The binder covered a helical, largely hydrophobic surface of a carboxymuconolactone decarboxylase family protein from Fusobacterium, where aromatic and aliphatic side chains lay alongside a few charged ones. Every structure and outcome described here was computed, and none was measured.

Target sequence: MTDREKSIVIVSVFTAKGDMIELEKSIKLALEKGVTVNEIKESMIQLYAYCGFPRSLNALGILFKIIRNILSEGR

Starting binder, an 86-residue minibinder: SAKARRLLADVEGVLNFVSPSSPNAAGLEKDPELAARAKEKREQLNALKKIAEEAVANPGDNLAETIASTRSALGKVFVEVVNLII

Modelled complex:
């Protein structure tokens, strides 16, 4: 299993668990390992069918927060 | 019905996610074309919300079909909302 595949699995697990602290850490690590924002987004979209809308929406909210923080600099 | 109440909560969740006051959607309001598209999605979600509210208040013999069709439509709008924001 590639580093990319492992990172997506880890992000998906914490999305489904609703563990927002570990989820945020896992997203940042996935981005550092070269997983794209689009790959993470698509995974979180698909998860609504398996873990429900609250978990998928909360995860997407964290993803967008991370993106906003990167763009704003000085965080 | 617990399923109908969950459907309503899910529709409200997507509405809140795309709300003009939401950090996720604030940038959309700066571009008239994106703002119009976001408004269209909110209108679609509000229509689904009314269906879900009726299902909660007055469940009929076709409740399961109503929930299934509304949930399917919600999934489609949800994908469109996420892709509009990113």
């Amino acid at each position: 299993m590639t580093d990319r595949e492992k990172s997506i699995v880890i992000v998906s697990v914490f999305t489904a668990k609703g563990d927002m602290i570990e989820l945020e850490k896992s997203i940042k690590l996935a981005l550092e390992k070269g997983v794209t924002v689009n790959e993470i987004k698509e995974s979180m979209i698909q998860l609504y069918a398996y873990c429900g809308f609250p978990r998928s929406l909360n995860a997407l909210g964290i993803l967008f927060k991370i993106i906003r923080n990167i763009l704003s600099e000085g965080r | 019905s617990a399923k109908a109440r969950r459907l309503l909560a899910d529709v409200e969740g997507v509405l809140n996610f795309v709300s003009p006051s939401s950090p996720n959607a604030a940038g959309l309001e700066k571009d008239p074309e994106l703002a119009a598209r976001a408004k269209e999605k909110r209108e679609q979600l509000n229509a689904l919300k009314k269906i879900a509210e009726e299902a909660v208040a007055n469940p009929g013999d076709n409740l399961a079909e109503t929930i299934a069709s509304t949930r399917s439509a919600l999934g489609k709008v949800f994908v469109e909302v996420v892709n509009l924001i990113i």

On the target, Ile45, Tyr48, Phe53, Leu57, Leu60 and Phe64 formed the nonpolar surface, with Lys41 and Arg68 offering polar contacts. The binder met it with Asp10, Val14 and Phe17 from helix 1, Asn24 from a loop, Leu74, Phe78, Val82, Asn83 and Ile85 from helix 4, and the terminal Ile86. Each variant carried one mutation in the binder and was compared with the baseline, the best design up to that point.

## Variant 1: F78Q

F78Q placed a polar amide in helix 4, where the binder's Phe78 had packed against the target's Ile45, Tyr48, Phe53, Leu57 and Leu60. The prediction suggested that it hurt binding severely. Gln78 still touched Phe53 and Leu57 and formed a hydrogen bond to the target's Ser56, but it lost the other partners. The new bond probably could not repay the loss of a broad nonpolar ring.

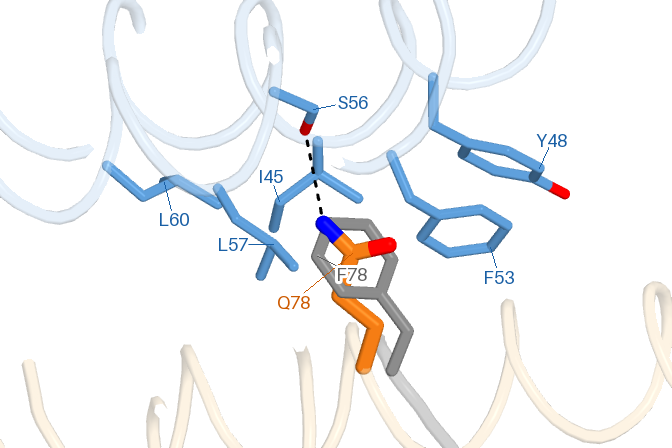
F78Q is shown with the target's Ile45, Tyr48, Phe53, Ser56, Leu57 and Leu60, with the old side chain in gray, the new one in orange and target residues in blue. The close-ups each come from a single predicted structure, whose polar contacts are dashed; the discussion ignores those that don't recur across predictions.

## Variant 2: L74G

L74G removed the helix 4 side chain that rested on the target's Phe53. The calculation placed this variant far below the baseline, and it yielded no reliable model of the complex. Glycine offers no side chain for packing and tends to destabilize helices, so either effect may have contributed.

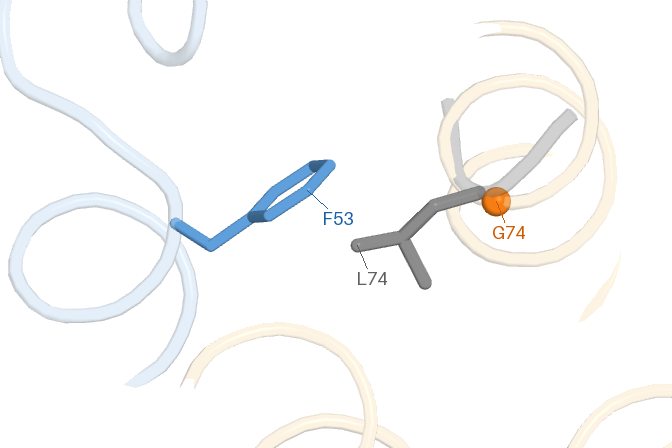
L74G is shown beside the target's Phe53.

## Variant 3: V79T

V79T exchanged a methyl group for a hydroxyl at a helix 4 position that only grazed the target's Ile45. In the model, the mutant looked like an improvement. Thr79 packed against Ile45, and the binder's Ile86 gained contact with the target's Val37. Threonine has nearly the shape of valine, and no hydrogen bond to the target appeared, so a small adjustment in fit may have been responsible. V79T was carried forward into the baseline.

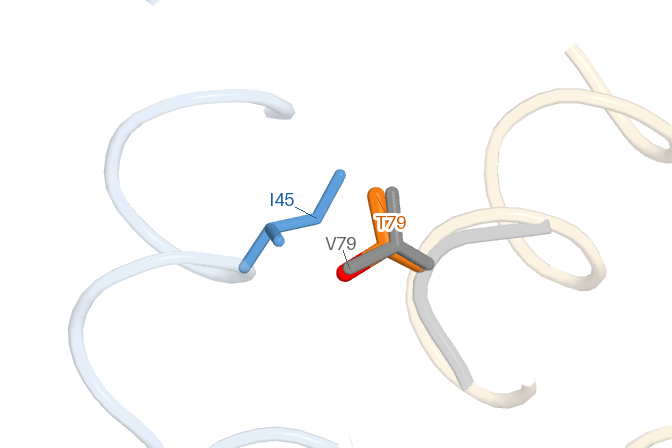
V79T is shown beside the target's Ile45.

## Variant 4: N24P

N24P introduced a rigid residue into the loop, where the baseline's Asn24 lay against the target's Phe64. The predicted effect on binding was roughly neutral, and the mutation was not kept. Pro24 retained the Phe64 contact. Elsewhere, the binder's Val14 lost the target's Leu57, Phe17 lost Phe64, and Ile86 traded Val37 for Leu60. The loop apparently tolerated proline, and these shifts had little net effect.

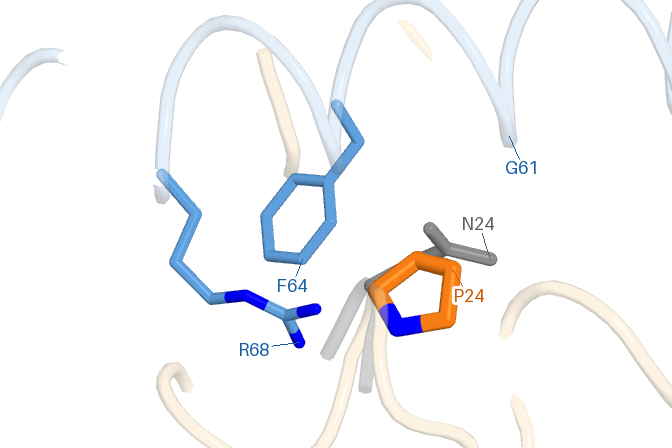
N24P is shown with the target's Gly61, Phe64 and Arg68.

## Variant 5: L74I

L74I replaced the leucine resting on the target's Phe53 with its beta-branched isomer. According to the prediction, the variant bound about as well as the baseline, which remained unchanged. Ile74 also packed on Phe53, and the backbone of the binder's Pro23 gained a hydrogen bond to the target's Arg68. Position 74 seemed to need a nonpolar side chain without demanding one exact shape.

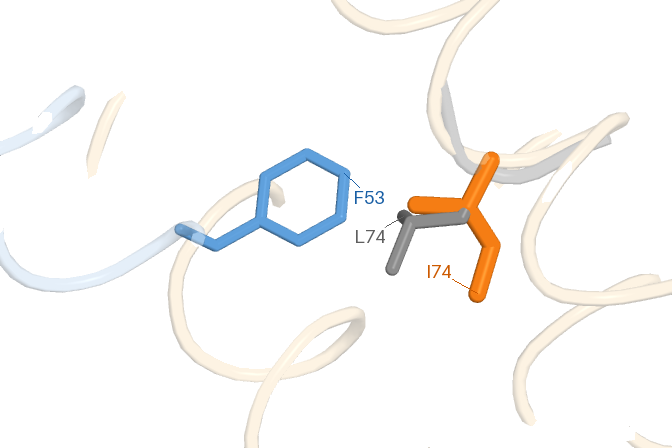
L74I is shown beside the target's Phe53.

## Variant 6: F78Y

F78Y added a hydroxyl to the ring that contacted the target's Ile45, Tyr48, Phe53, Leu57 and Leu60. Binding was expected to be neither stronger nor weaker, and phenylalanine stayed. Tyr78 preserved all those contacts and formed a hydrogen bond to the target's Ser56, while the binder's Val82 reached Phe64. Both glutamine and tyrosine had bonded to Ser56, so their different outcomes pointed to the aromatic ring. The hydroxyl may have gained only as much as it paid to leave water.

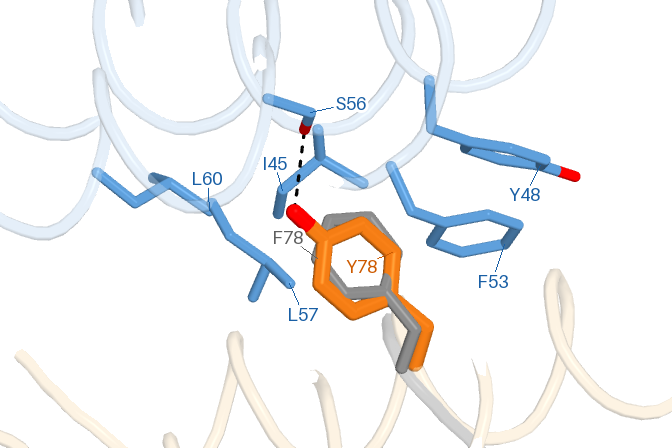
F78Y is shown with the target's Ile45, Tyr48, Phe53, Ser56, Leu57 and Leu60.

## Variant 7: F78E

F78E substituted a carboxylate for the same ring, amid the target's nonpolar residues from Ile45 to Leu60. The modelling indicated severe harm to binding and gave no dependable placement of the binder. Burying a charge without a counterion is costly, and that cost probably compounded the loss of aromatic packing.

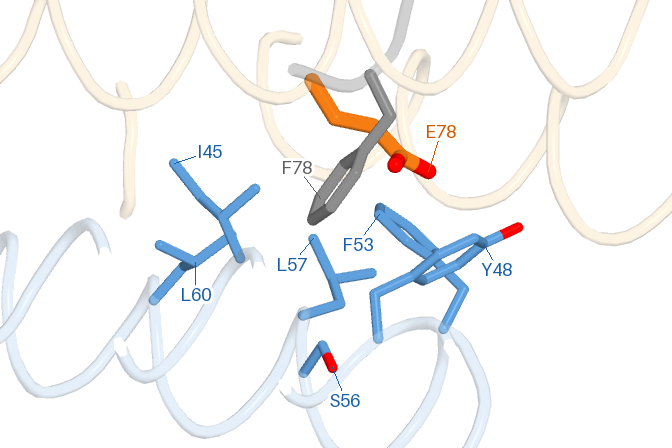
F78E is shown with the target's Ile45, Tyr48, Phe53, Ser56, Leu57 and Leu60.

## Variant 8: F17A

F17A reduced a helix 1 side chain to a methyl group. The binder's Phe17 had spanned the target's Leu57, Leu60 and Phe64. The computed result fell far below the baseline, and the arrangement of the complex became uncertain. Because alanine suits helices well, lost packing was a likelier cause than a disrupted helix.

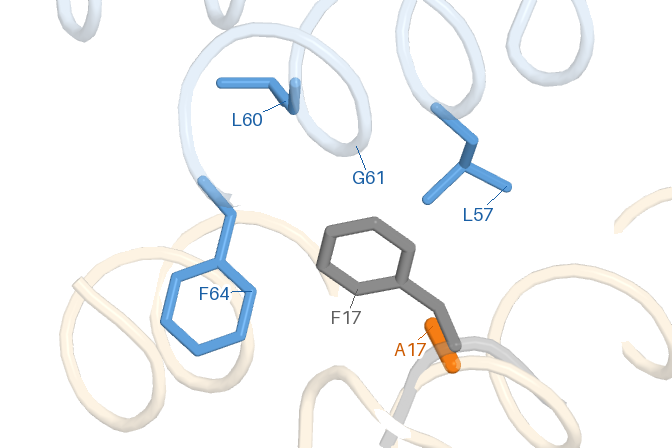
F17A is shown with the target's Leu57, Leu60, Gly61 and Phe64.

## Variant 9: F17L

F17L put an aliphatic side chain in place of the ring lying across the target's Leu57, Leu60 and Phe64. This mutant looked like a large step backward in the prediction. Leu17 touched Leu57 and Phe64 but no longer reached Leu60. Together with F17A, the result suggested that hydrophobic character was insufficient here, and that the length and flat face of phenylalanine mattered.

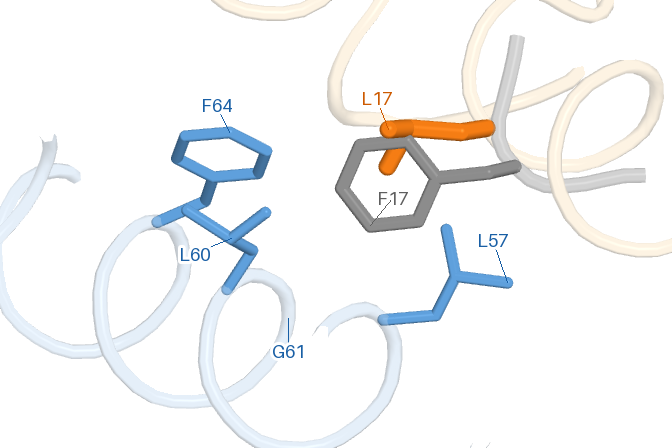
F17L is shown with the target's Leu57, Leu60, Gly61 and Phe64.

## Variant 10: N83D

N83D gave a negative charge to the helix 4 residue that was hydrogen bonded to the target's Lys41. The computed outcome was a probable impairment. Asp83 formed a salt bridge with Lys41 but also lay close to the target's Glu42, and the binder's Ile86 lost contact with Val37. Repulsion from Glu42 may have outweighed the attraction, whereas neutral asparagine could engage the lysine without that penalty.

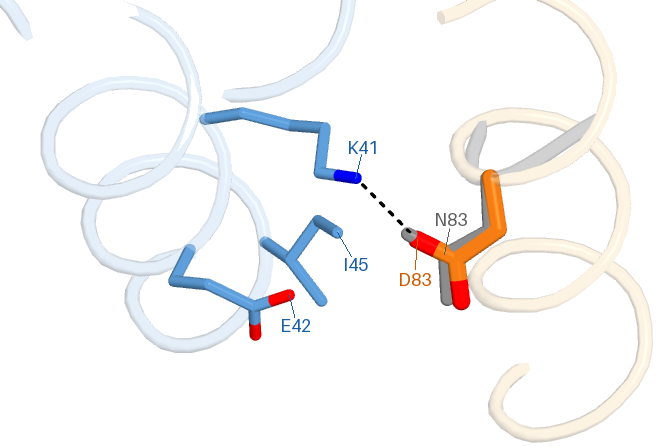
N83D is shown with the target's Lys41, Glu42 and Ile45.

## Variant 11: L74V

L74V shortened the side chain packed against the target's Phe53. The variant was predicted to bind much like the baseline and was not adopted. Val74 maintained the contact, while the binder's Pro23 backbone bonded to the target's Arg68 and Val82 touched Phe64. Since leucine, isoleucine and valine all served where glycine had not, a modest aliphatic group appeared sufficient.

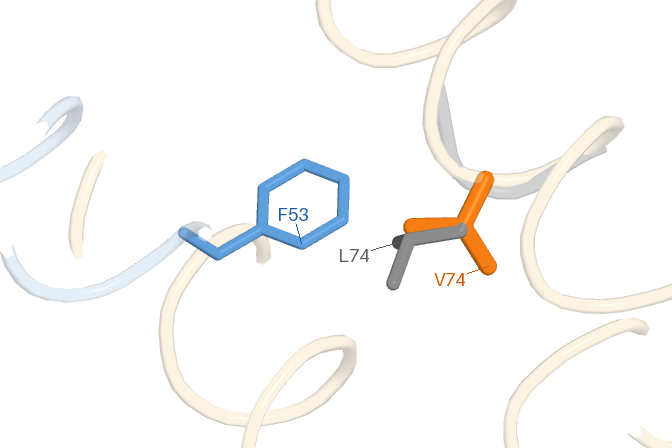
L74V is shown beside the target's Phe53.

## Variant 12: F78G

F78G deleted the side chain that covered the target's Ile45, Tyr48, Phe53, Leu57 and Leu60. There was reason to expect much weaker binding. Gly78 made only marginal contact with Tyr48, and the binder's Val14, Phe17 and Ile86 each lost a partner, although Ile86 gained Leu60. The mutation probably left a void in the interface and may also have loosened helix 4.

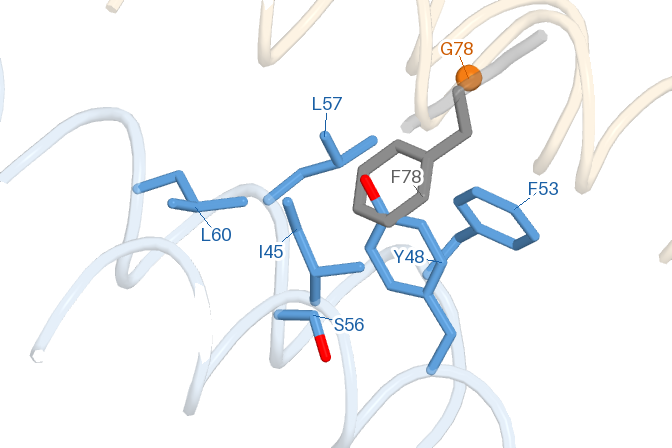
F78G is shown with the target's Ile45, Tyr48, Phe53, Ser56, Leu57 and Leu60.

## Variant 13: R71I

R71I replaced a charged helix 4 residue that only brushed the target's Phe53. The mutation appeared neutral for predicted binding, so arginine remained. Ile71 made no consistent contact with the target, and the binder's Ile86 lost Val37. Position 71 probably lay too far toward the edge for a shorter, nonpolar side chain to find anything to bury.

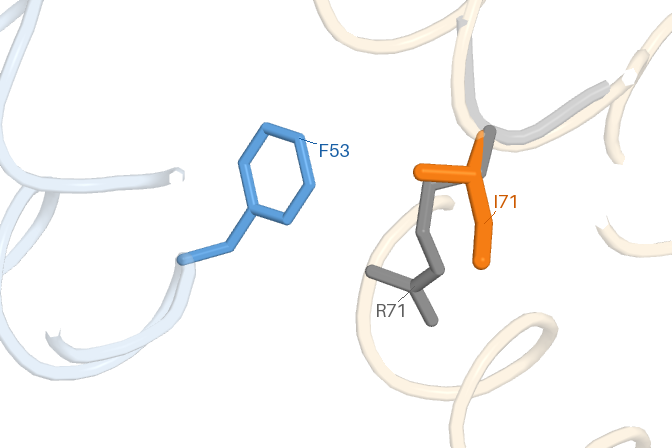
R71I is shown beside the target's Phe53.

## Variant 14: D10E

D10E added a methylene group to the acidic helix 1 residue that packed against the target's Phe53. The calculation ranked the variant below the baseline. Glu10 still touched Phe53, and the contacts did not explain the decline. The longer, more flexible side chain may simply have been harder to accommodate.

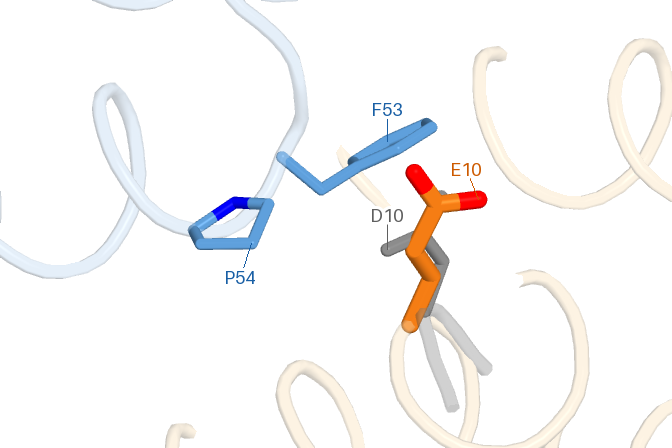
D10E is shown with the target's Phe53 and Pro54.

## Variant 15: F78I

F78I substituted a branched hydrocarbon for the ring that met the target's Ile45, Tyr48, Phe53, Leu57 and Leu60. In the model, it looked like a major setback. Ile78 reached only Leu57, and new contacts from the binder's Pro23, Arg71 and Val82 did not compensate. Of the residues tried at position 78, only tyrosine had matched phenylalanine, which implied that the site required the reach of an aromatic ring.

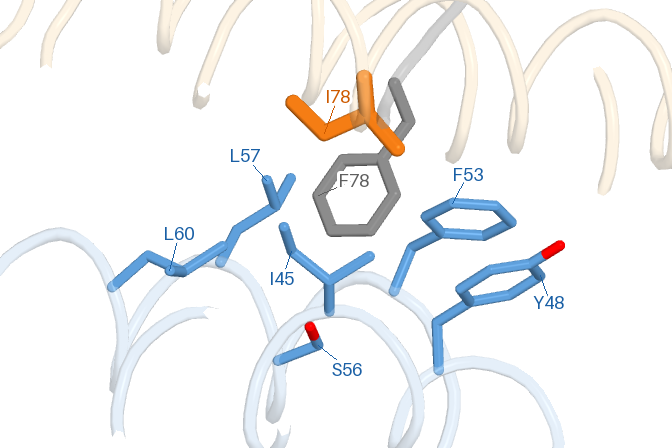
F78I is shown with the target's Ile45, Tyr48, Phe53, Ser56, Leu57 and Leu60.

## Variant 16: N24E

N24E placed a longer, acidic side chain in the loop, where Asn24 touched the target's Phe64. The prediction indicated a probable improvement, and the mutation joined V79T in the baseline. Glu24 kept the Phe64 contact. The binder's Val14 lost Leu57, Phe17 lost Phe64, and Ile86 traded Val37 for Leu60, but the same shifts had accompanied the neutral N24P and so did not explain the gain. Attraction to the target's nearby Arg68 was plausible, although no salt bridge appeared.

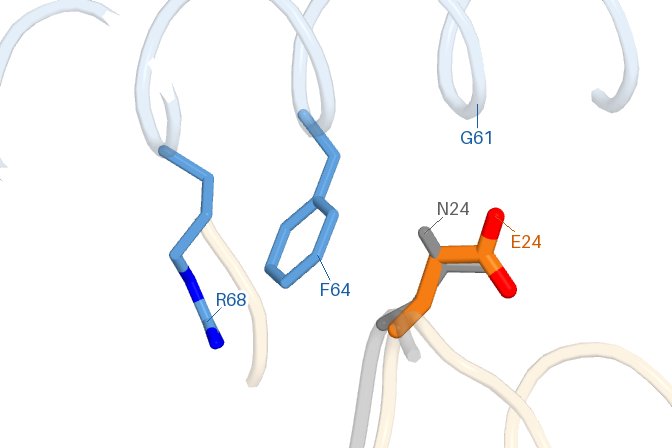
N24E is shown with the target's Gly61, Phe64 and Arg68.

## The resulting design and its target

The best design combined V79T and N24E. It was predicted to bind far better than the starting binder, and its interface was modelled with confidence.

Final binder: SAKARRLLADVEGVLNFVSPSSPEAAGLEKDPELAARAKEKREQLNALKKIAEEAVANPGDNLAETIASTRSALGKVFTEVVNLII

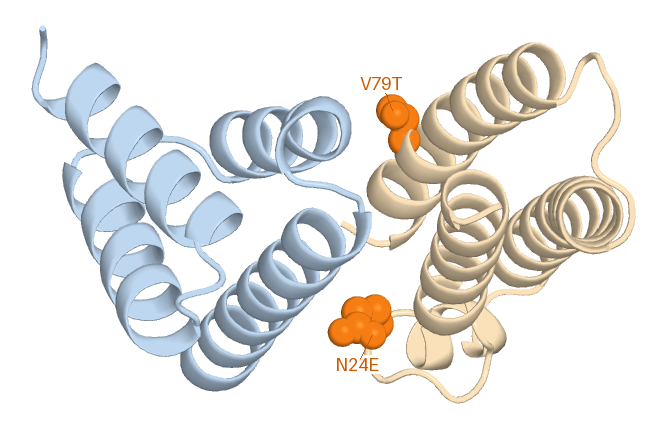
The whole final complex is shown with the target in pale blue, the binder in pale orange and the side chains that differ from the start as orange spheres.

The predictions favored aromatic side chains at two binder positions. Position 78 needed phenylalanine or tyrosine to cover the target's Ile45, Tyr48, Phe53, Leu57 and Leu60, and position 17 did best with phenylalanine against Leu57 and Leu60. Position 74 needed an aliphatic group on Phe53, with leucine, isoleucine and valine about equal. The binder's Val14, Val82, Ile85 and Ile86 completed the nonpolar surface, although they were never varied.

Around this core, the predictions favored threonine at position 79 beside the target's Ile45, glutamate at 24 beside Phe64, the short aspartate at 10 beside Phe53, and neutral asparagine at 83 to bond with Lys41. Making position 71 hydrophobic brought no predicted benefit. The models argued against smaller or nonaromatic replacements at 17 and 78, glycine at 74, a longer acid at 10, and a negative charge at 83, next to the target's Glu42.